Substitutions in a minibinder against an archaeal HIT family protein

The target was a HIT family protein from Archaea.

Target sequence: MNFGGENMSVDCLFCRIIAGEIPSYNVYEDEFAFAFLDINPIARGHTLVLPKVHVTGLAELEGEALSGLAAALQRVAAGVEKALEPEGLNIFINQGEVAGQVIPHLHAHIVPREKGDGVRFETPVVKLAEEEFGKVSELISKTI

Starting binder sequence: MSESKKRVLKAQIQVQNLFNEATEELNKKDKKAYIESKEFKESAKKIIEKYKKKLETEEDKEKFLKAAKLLLEALAKKYQ

Predicted structure:
Amino acid sequence: MNFGGENMSVDCLFCRIIAGEIPSYNVYEDEFAFAFLDINPIARGHTLVLPKVHVTGLAELEGEALSGLAAALQRVAAGVEKALEPEGLNIFINQGEVAGQVIPHLHAHIVPREKGDGVRFETPVVKLAEEEFGKVSELISKTI
Amino acid sequence: MSESKKRVLKAQIQVQNLFNEATEELNKKDKKAYIESKEFKESAKKIIEKYKKKLETEEDKEKFLKAAKLLLEALAKKYQ
């Protein structure tokens, strides 16, 4: 979309939300993490949890920043469950543009779920031969 | 939250509701086409101007427009 505009430079929308320059309905903040409502939600209570440091993917976090994000995610998810009492939660991270990462700042989604809520994730069926499972398993495990 | 910041959020919520209602039944290609359409751009502009007019200072109006622009661009990127 082009609303008479220039491409955005290196500025990150989420960094500016964390800094308070762009408003949000924030629900949690500590030294390492910030959480706020997704303003274009999939469901009531759809919440984003993200590190305050600007990184694009999970592998870029280490030490206290990584553990701090994990702890914040746990706390925020528990808060959503207590406040909204959903029947379930989806918790996921999209990494990379192809996977749906629109803003290149690492963020976890918490999406409250109810039976019949209409939320759908398109998931094709992929068939692999047994030898391909073995090959992929070995390849991944050797690389870790 | 300041009144200026509340107006940014209200405007963005209205723009996103407008988009979602108009495109609920459309696939991703057609949603992208609608975001780029004159109809959507004019409607979004009217909503943004409605909330901008209520601000007192040129500084607040400028901050409002910067925030509104970034939020609209994020919406558009979602459907690229």

Nothing here was measured; every structure and every effect on binding is a prediction.

The first mutant combined K5L and Q16K in the binder's first helix. K5 had hydrogen-bonded to the backbone of target G20 and rested on target P23, while Q16 lay against target N40. Upon these substitutions, the complex was predicted to form less readily. No reliable pose emerged, leaving either change a possible cause, and the starting binder remained the working design.

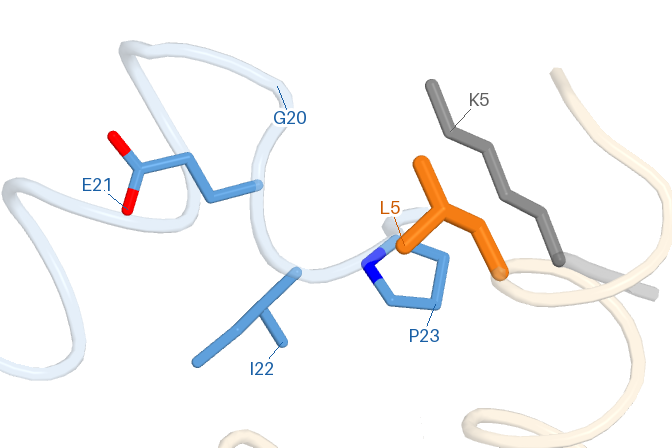
K5L beside target G20, E21, I22 and P23, with the old side chain gray, the new one orange and target residues blue. Only one of the repeated predictions is pictured each time, with dashes for its possible hydrogen bonds; the text counts only contacts that most of the models share.

V8A and K78H changed residues that touched target P23 and V102, respectively. This variant was predicted to bind worse and was dropped. Its placement was uncertain, but both replacements are shorter and may have reached the target less well.

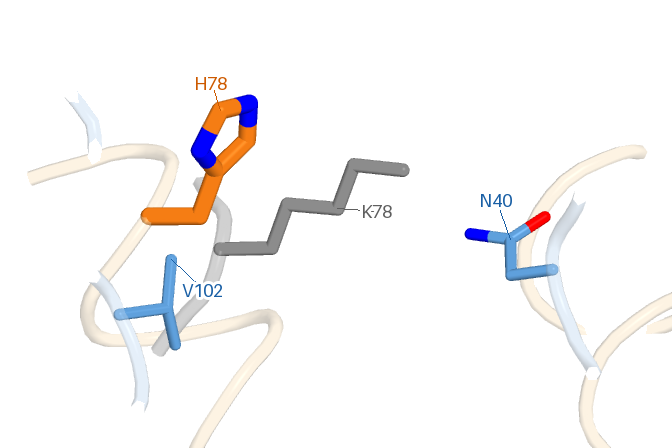
K78H overlaid on the earlier pose, near target N40 and V102.

L9K replaced a leucine lying across target P23, S24 and Y25, and A44P an alanine in helix 3 with no lasting target contact. The model suggested lower affinity, with no dependable pose, and neither was kept. Lysine may have suited the ring surfaces of P23 and Y25 poorly, or proline may have disrupted the binder's helix.

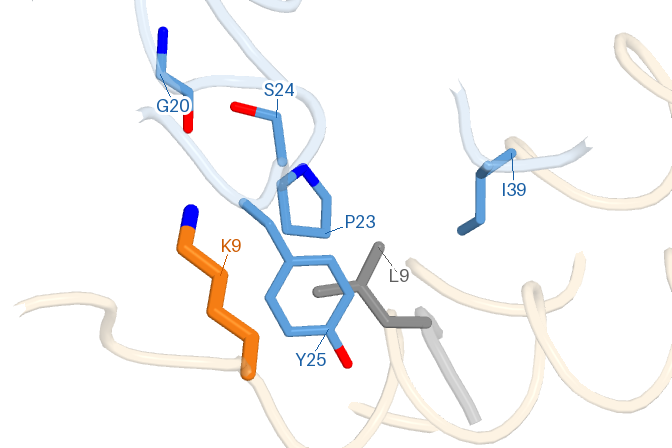
L9K overlaid on the earlier pose, with target P23, S24, Y25 and I39.

K5N altered the lysine beside target G20 and P23, and K66L a helix 4 lysine without a steady partner on the target. The binding prediction improved, and this mutant became the working design. N5 lost the hydrogen bond but stayed on P23, L66 met target R16, and binder K77 picked up target V102. Leucine against the aliphatic stem of R16, with one less positive charge nearby, could explain the gain, though neither substitution was tested alone.

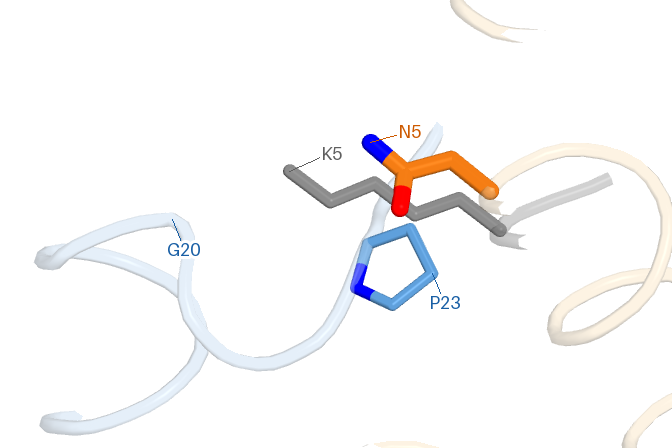
K5N with target G20 and P23.

L9V and A67G trimmed the side chains on target P23 to Y25 and on target I22, respectively. With both in place, the modelled complex formed about as readily, so the working design stood. V9 lost S24 but held P23 and Y25, and G67 only grazed I22. Keeping both ring contacts may have been enough.

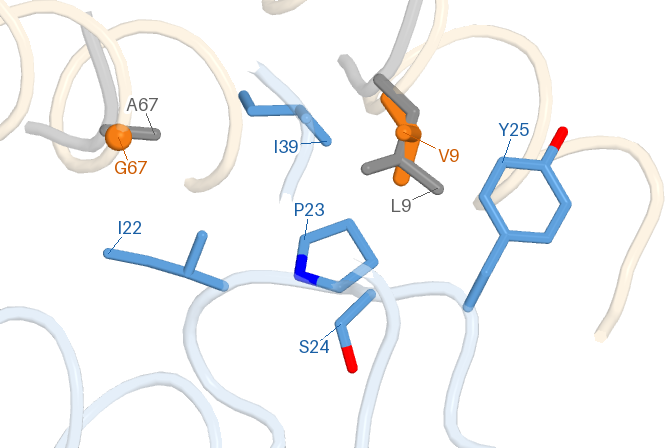
L9V and A67G with target I22, P23, S24, Y25 and I39.

M1F and N5I changed the binder's first residue, which touched target Y25, and the asparagine on target P23. The variant was expected to bind far worse and was discarded. It had no trustworthy pose. Both mutants with a hydrophobic residue at position 5 had now lost ground, hinting at a polar preference, although each carried a second change.

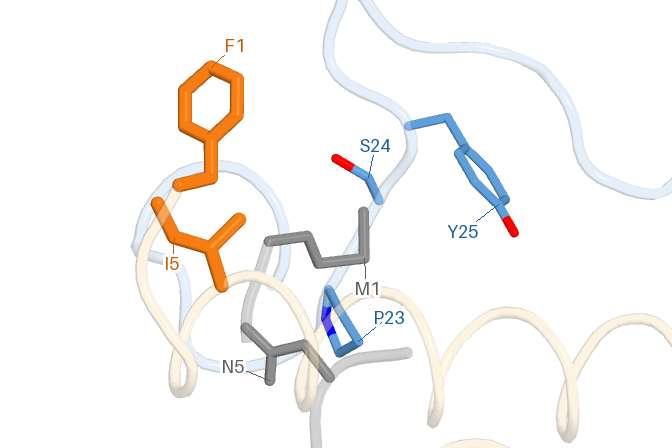
M1F and N5I overlaid on the earlier pose, with target P23, S24 and Y25.

Q12S shortened a residue resting on target I39, and K77I replaced a lysine that leaned on target V102 and hydrogen-bonded to its backbone. The model left affinity about where it was, and the pair was not adopted. S12 lost its contact, while I77 stayed on V102 without the hydrogen bond. Binder L70 and L71 gained contacts with target D11 and I39, respectively, perhaps offsetting the losses.

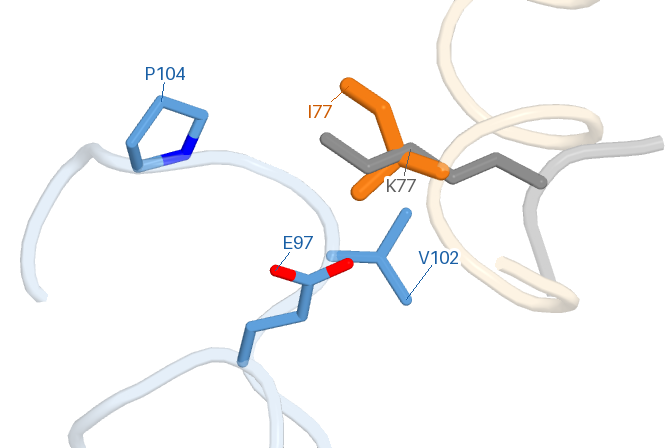
K77I with target E97, V102 and P104.

Q12S was next paired with I13Y; both original residues touched target I39. Predicted binding weakened, and the mutant was set aside. No pose was convincing. Since Q12S had been tolerated in the previous mutant, the bulky tyrosine was the likelier cause, possibly by crowding I39.

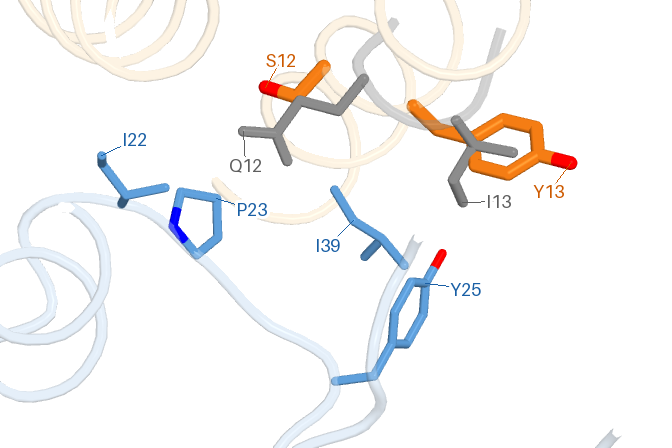
I13Y and Q12S with target I22, P23, Y25 and I39.

A67M enlarged the alanine on target I22, and Q80H changed the binder's last residue, which made no steady contact. After these substitutions, the computed complex formed about as readily, and neither was retained. M67 still met I22 and H80 remained unengaged, so the flexible methionine apparently fitted without adding much.

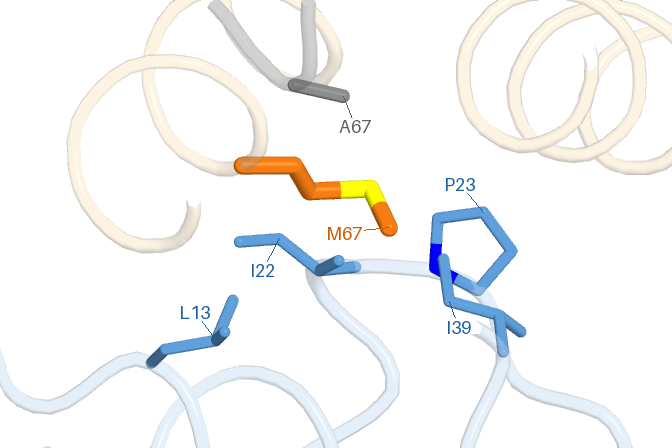
A67M with target L13, I22, P23 and I39.

M1Q replaced the methionine on target Y25, and N20L the asparagine hydrogen-bonded to target N40. This variant was predicted to bind worse and was not kept. The model could not place it firmly. A leucine side chain cannot make that hydrogen bond, and glutamine is a less hydrophobic partner for Y25, so either could have mattered.

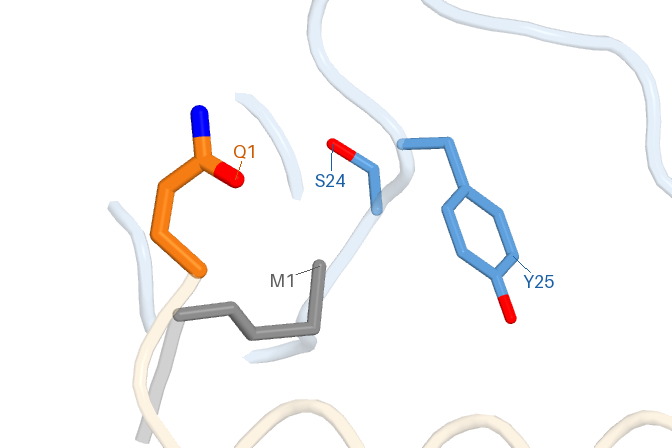
M1Q with target S24 and Y25.

V8E and L66Y changed the hydrophobic residues on target P23 and R16, respectively. The model put affinity far lower, found no reliable pose, and the working design stayed. Glutamate would have set a charge against the proline ring, and tyrosine may have been too large beside R16.

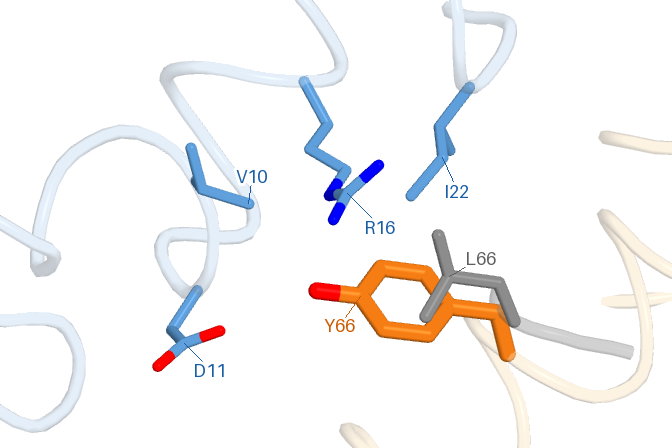
L66Y overlaid on the earlier pose, with target V10, D11, R16 and I22.

K63L replaced a lysine just brushing target E21, and A67L the alanine on target I22. The binding prediction fell sharply, and both were dropped. The pose was unresolved. Position 67 had accepted glycine and methionine, so suspicion fell on the lost positive charge near E21, though branched leucine might also have fitted badly at 67.

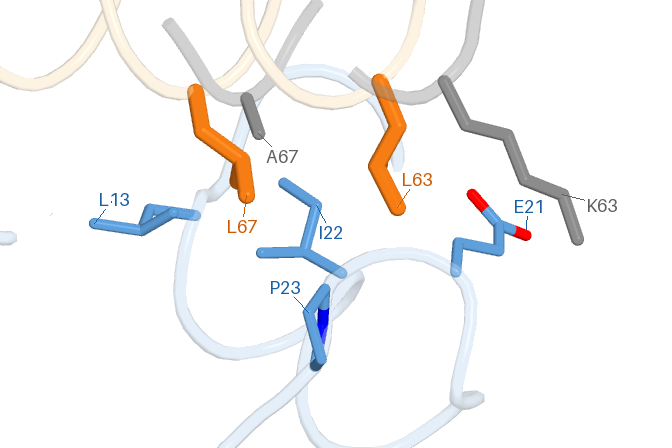
K63L and A67L overlaid on the earlier pose, with target L13, E21, I22 and P23.

L9I changed the leucine on target P23, S24 and Y25, and A68I an alanine with no regular target contact. Upon these substitutions, the complex was predicted to form far more readily, and the mutant became the working design. I9 touched the same residues and I68 stayed off the target, so the contacts did not explain the gain. A closer fit at 9 or better packing within the binder at 68 were both possible.

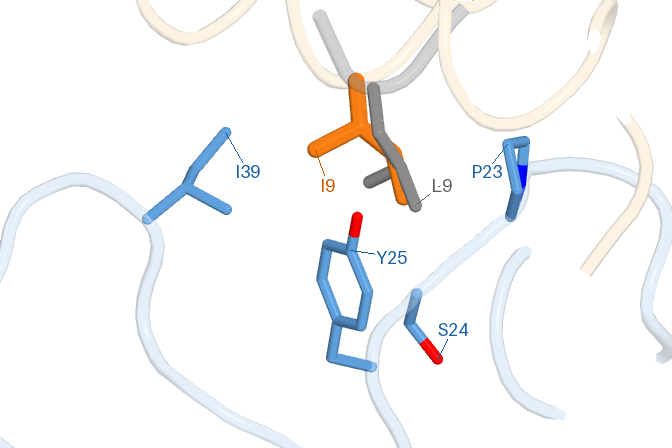
L9I with target P23, S24, Y25 and I39.

V8I and Q16M altered the residues on target P23 and N40, respectively. The variant was predicted to bind better and took over as the working design. Both positions kept their partners. Isoleucine may have covered more of the proline, consistent with the losses when alanine or glutamate stood there, and methionine may have offered N40 a pliable, uncharged surface. Their shares could not be separated.

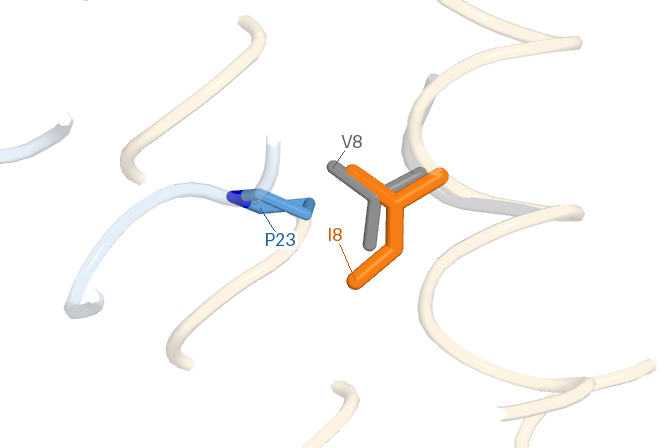
V8I with target P23.

K63E reversed the charge of a lysine now lying against target E21 and P23, and K78R replaced the lysine on target V102. The model suggested much lower affinity, and the pair was rejected. E63 kept E21 but lost P23, while R78 remained on V102. Repulsion between the glutamates was a plausible cause, in line with the earlier loss of K63, but K78R may have contributed.

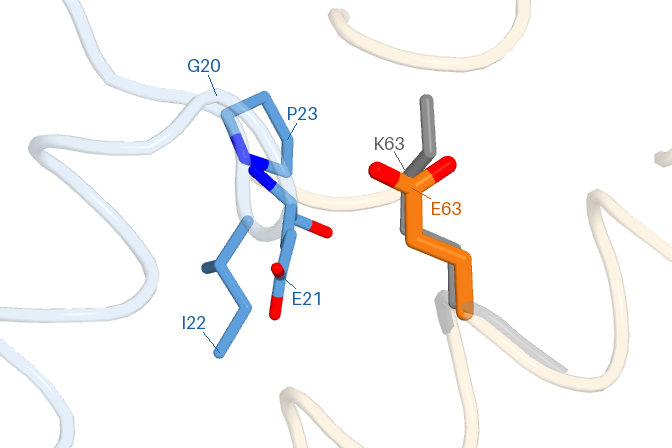
K63E with target G20, E21, I22 and P23.

A67M was then combined with K77H, at positions touching target I22 and V102, respectively. Predicted binding weakened greatly, and the working design was unchanged. M67 stayed on I22, and H77 kept V102 while adding packing and a hydrogen bond with target E97. These contacts did not account for the drop. The earlier tolerance of A67M pointed toward histidine, although the binder had changed since then.

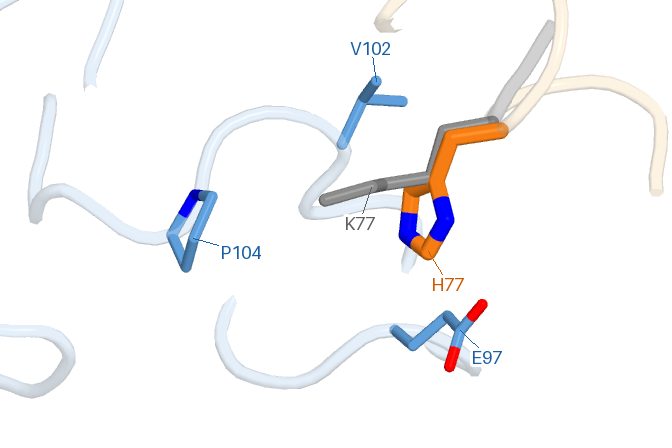
K77H with target E97, V102 and P104.

A74V enlarged an alanine that skimmed target V102 and I103, and A76V one with no stable target contact. With these substitutions, the complex was expected to form about as readily, and neither was carried forward. V74 settled against I103 and V76 stayed clear of the target, suggesting room for valine but little benefit from it.

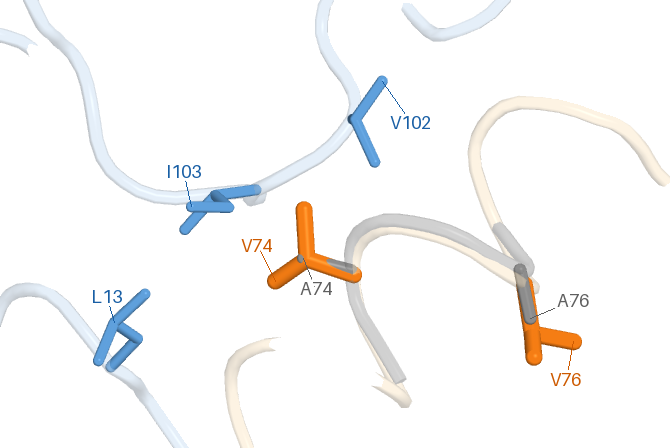
A74V and A76V with target L13, V102 and I103.

L71M, at a leucine only lightly touching target I39, was also paired with A76V. This variant was predicted to bind about as well and was not adopted. M71 likewise only grazed I39 and V76 again found no partner, which probably explains the lack of change.

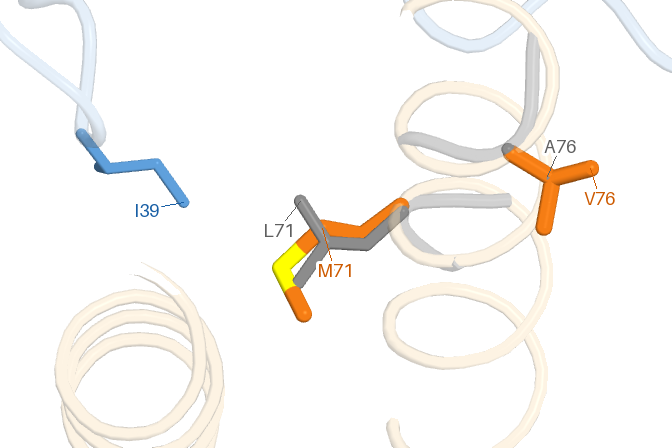
L71M and A76V with target I39.

The best design overall carried K5N, V8I, L9I, Q16M, K66L and A68I. It had a confidently modelled interface and was predicted to bind far better than the starting binder.

Final binder sequence: MSESNKRIIKAQIQVMNLFNEATEELNKKDKKAYIESKEFKESAKKIIEKYKKKLETEEDKEKFLLAIKLLLEALAKKYQ

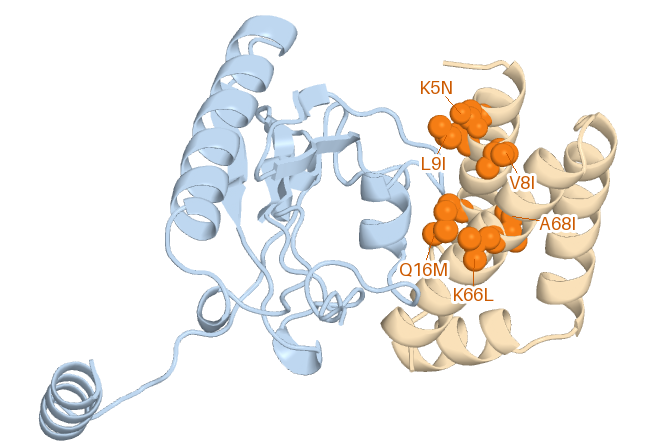
The final complex, with the target pale blue, the binder pale orange and side chains that differ from the start as orange spheres.

The predictions favor a binder that lays helices 1 and 4 against a surface made mostly of target loops. On helix 1, they favor isoleucine at 8 and 9 over target P23 to Y25, with polar asparagine at 5 and the terminal M1 on target Y25. Further along, they favor I13 on target I39, methionine at 16 against target N40, and N20 hydrogen-bonded to N40. On helix 4, they favor a positive K63 by target E21, leucine at 66 on target R16 and I22, and lysines at 77 and 78 on target V102, although isoleucine was tolerated at 77. A67 and L70 complete the contact with target I22 and L13, and I68 accompanied the largest gain without touching the target.

Positions 12, 71, 74 and 76 accepted changes without predicted benefit. The predictions argue against charges at 8 or 9, lysine at 16, leucine or isoleucine at 5, tyrosine at 13 or 66, histidine at 77, and replacing M1, N20, K63 or K78. Because every mutant carried two substitutions, each of these preferences remains an inference.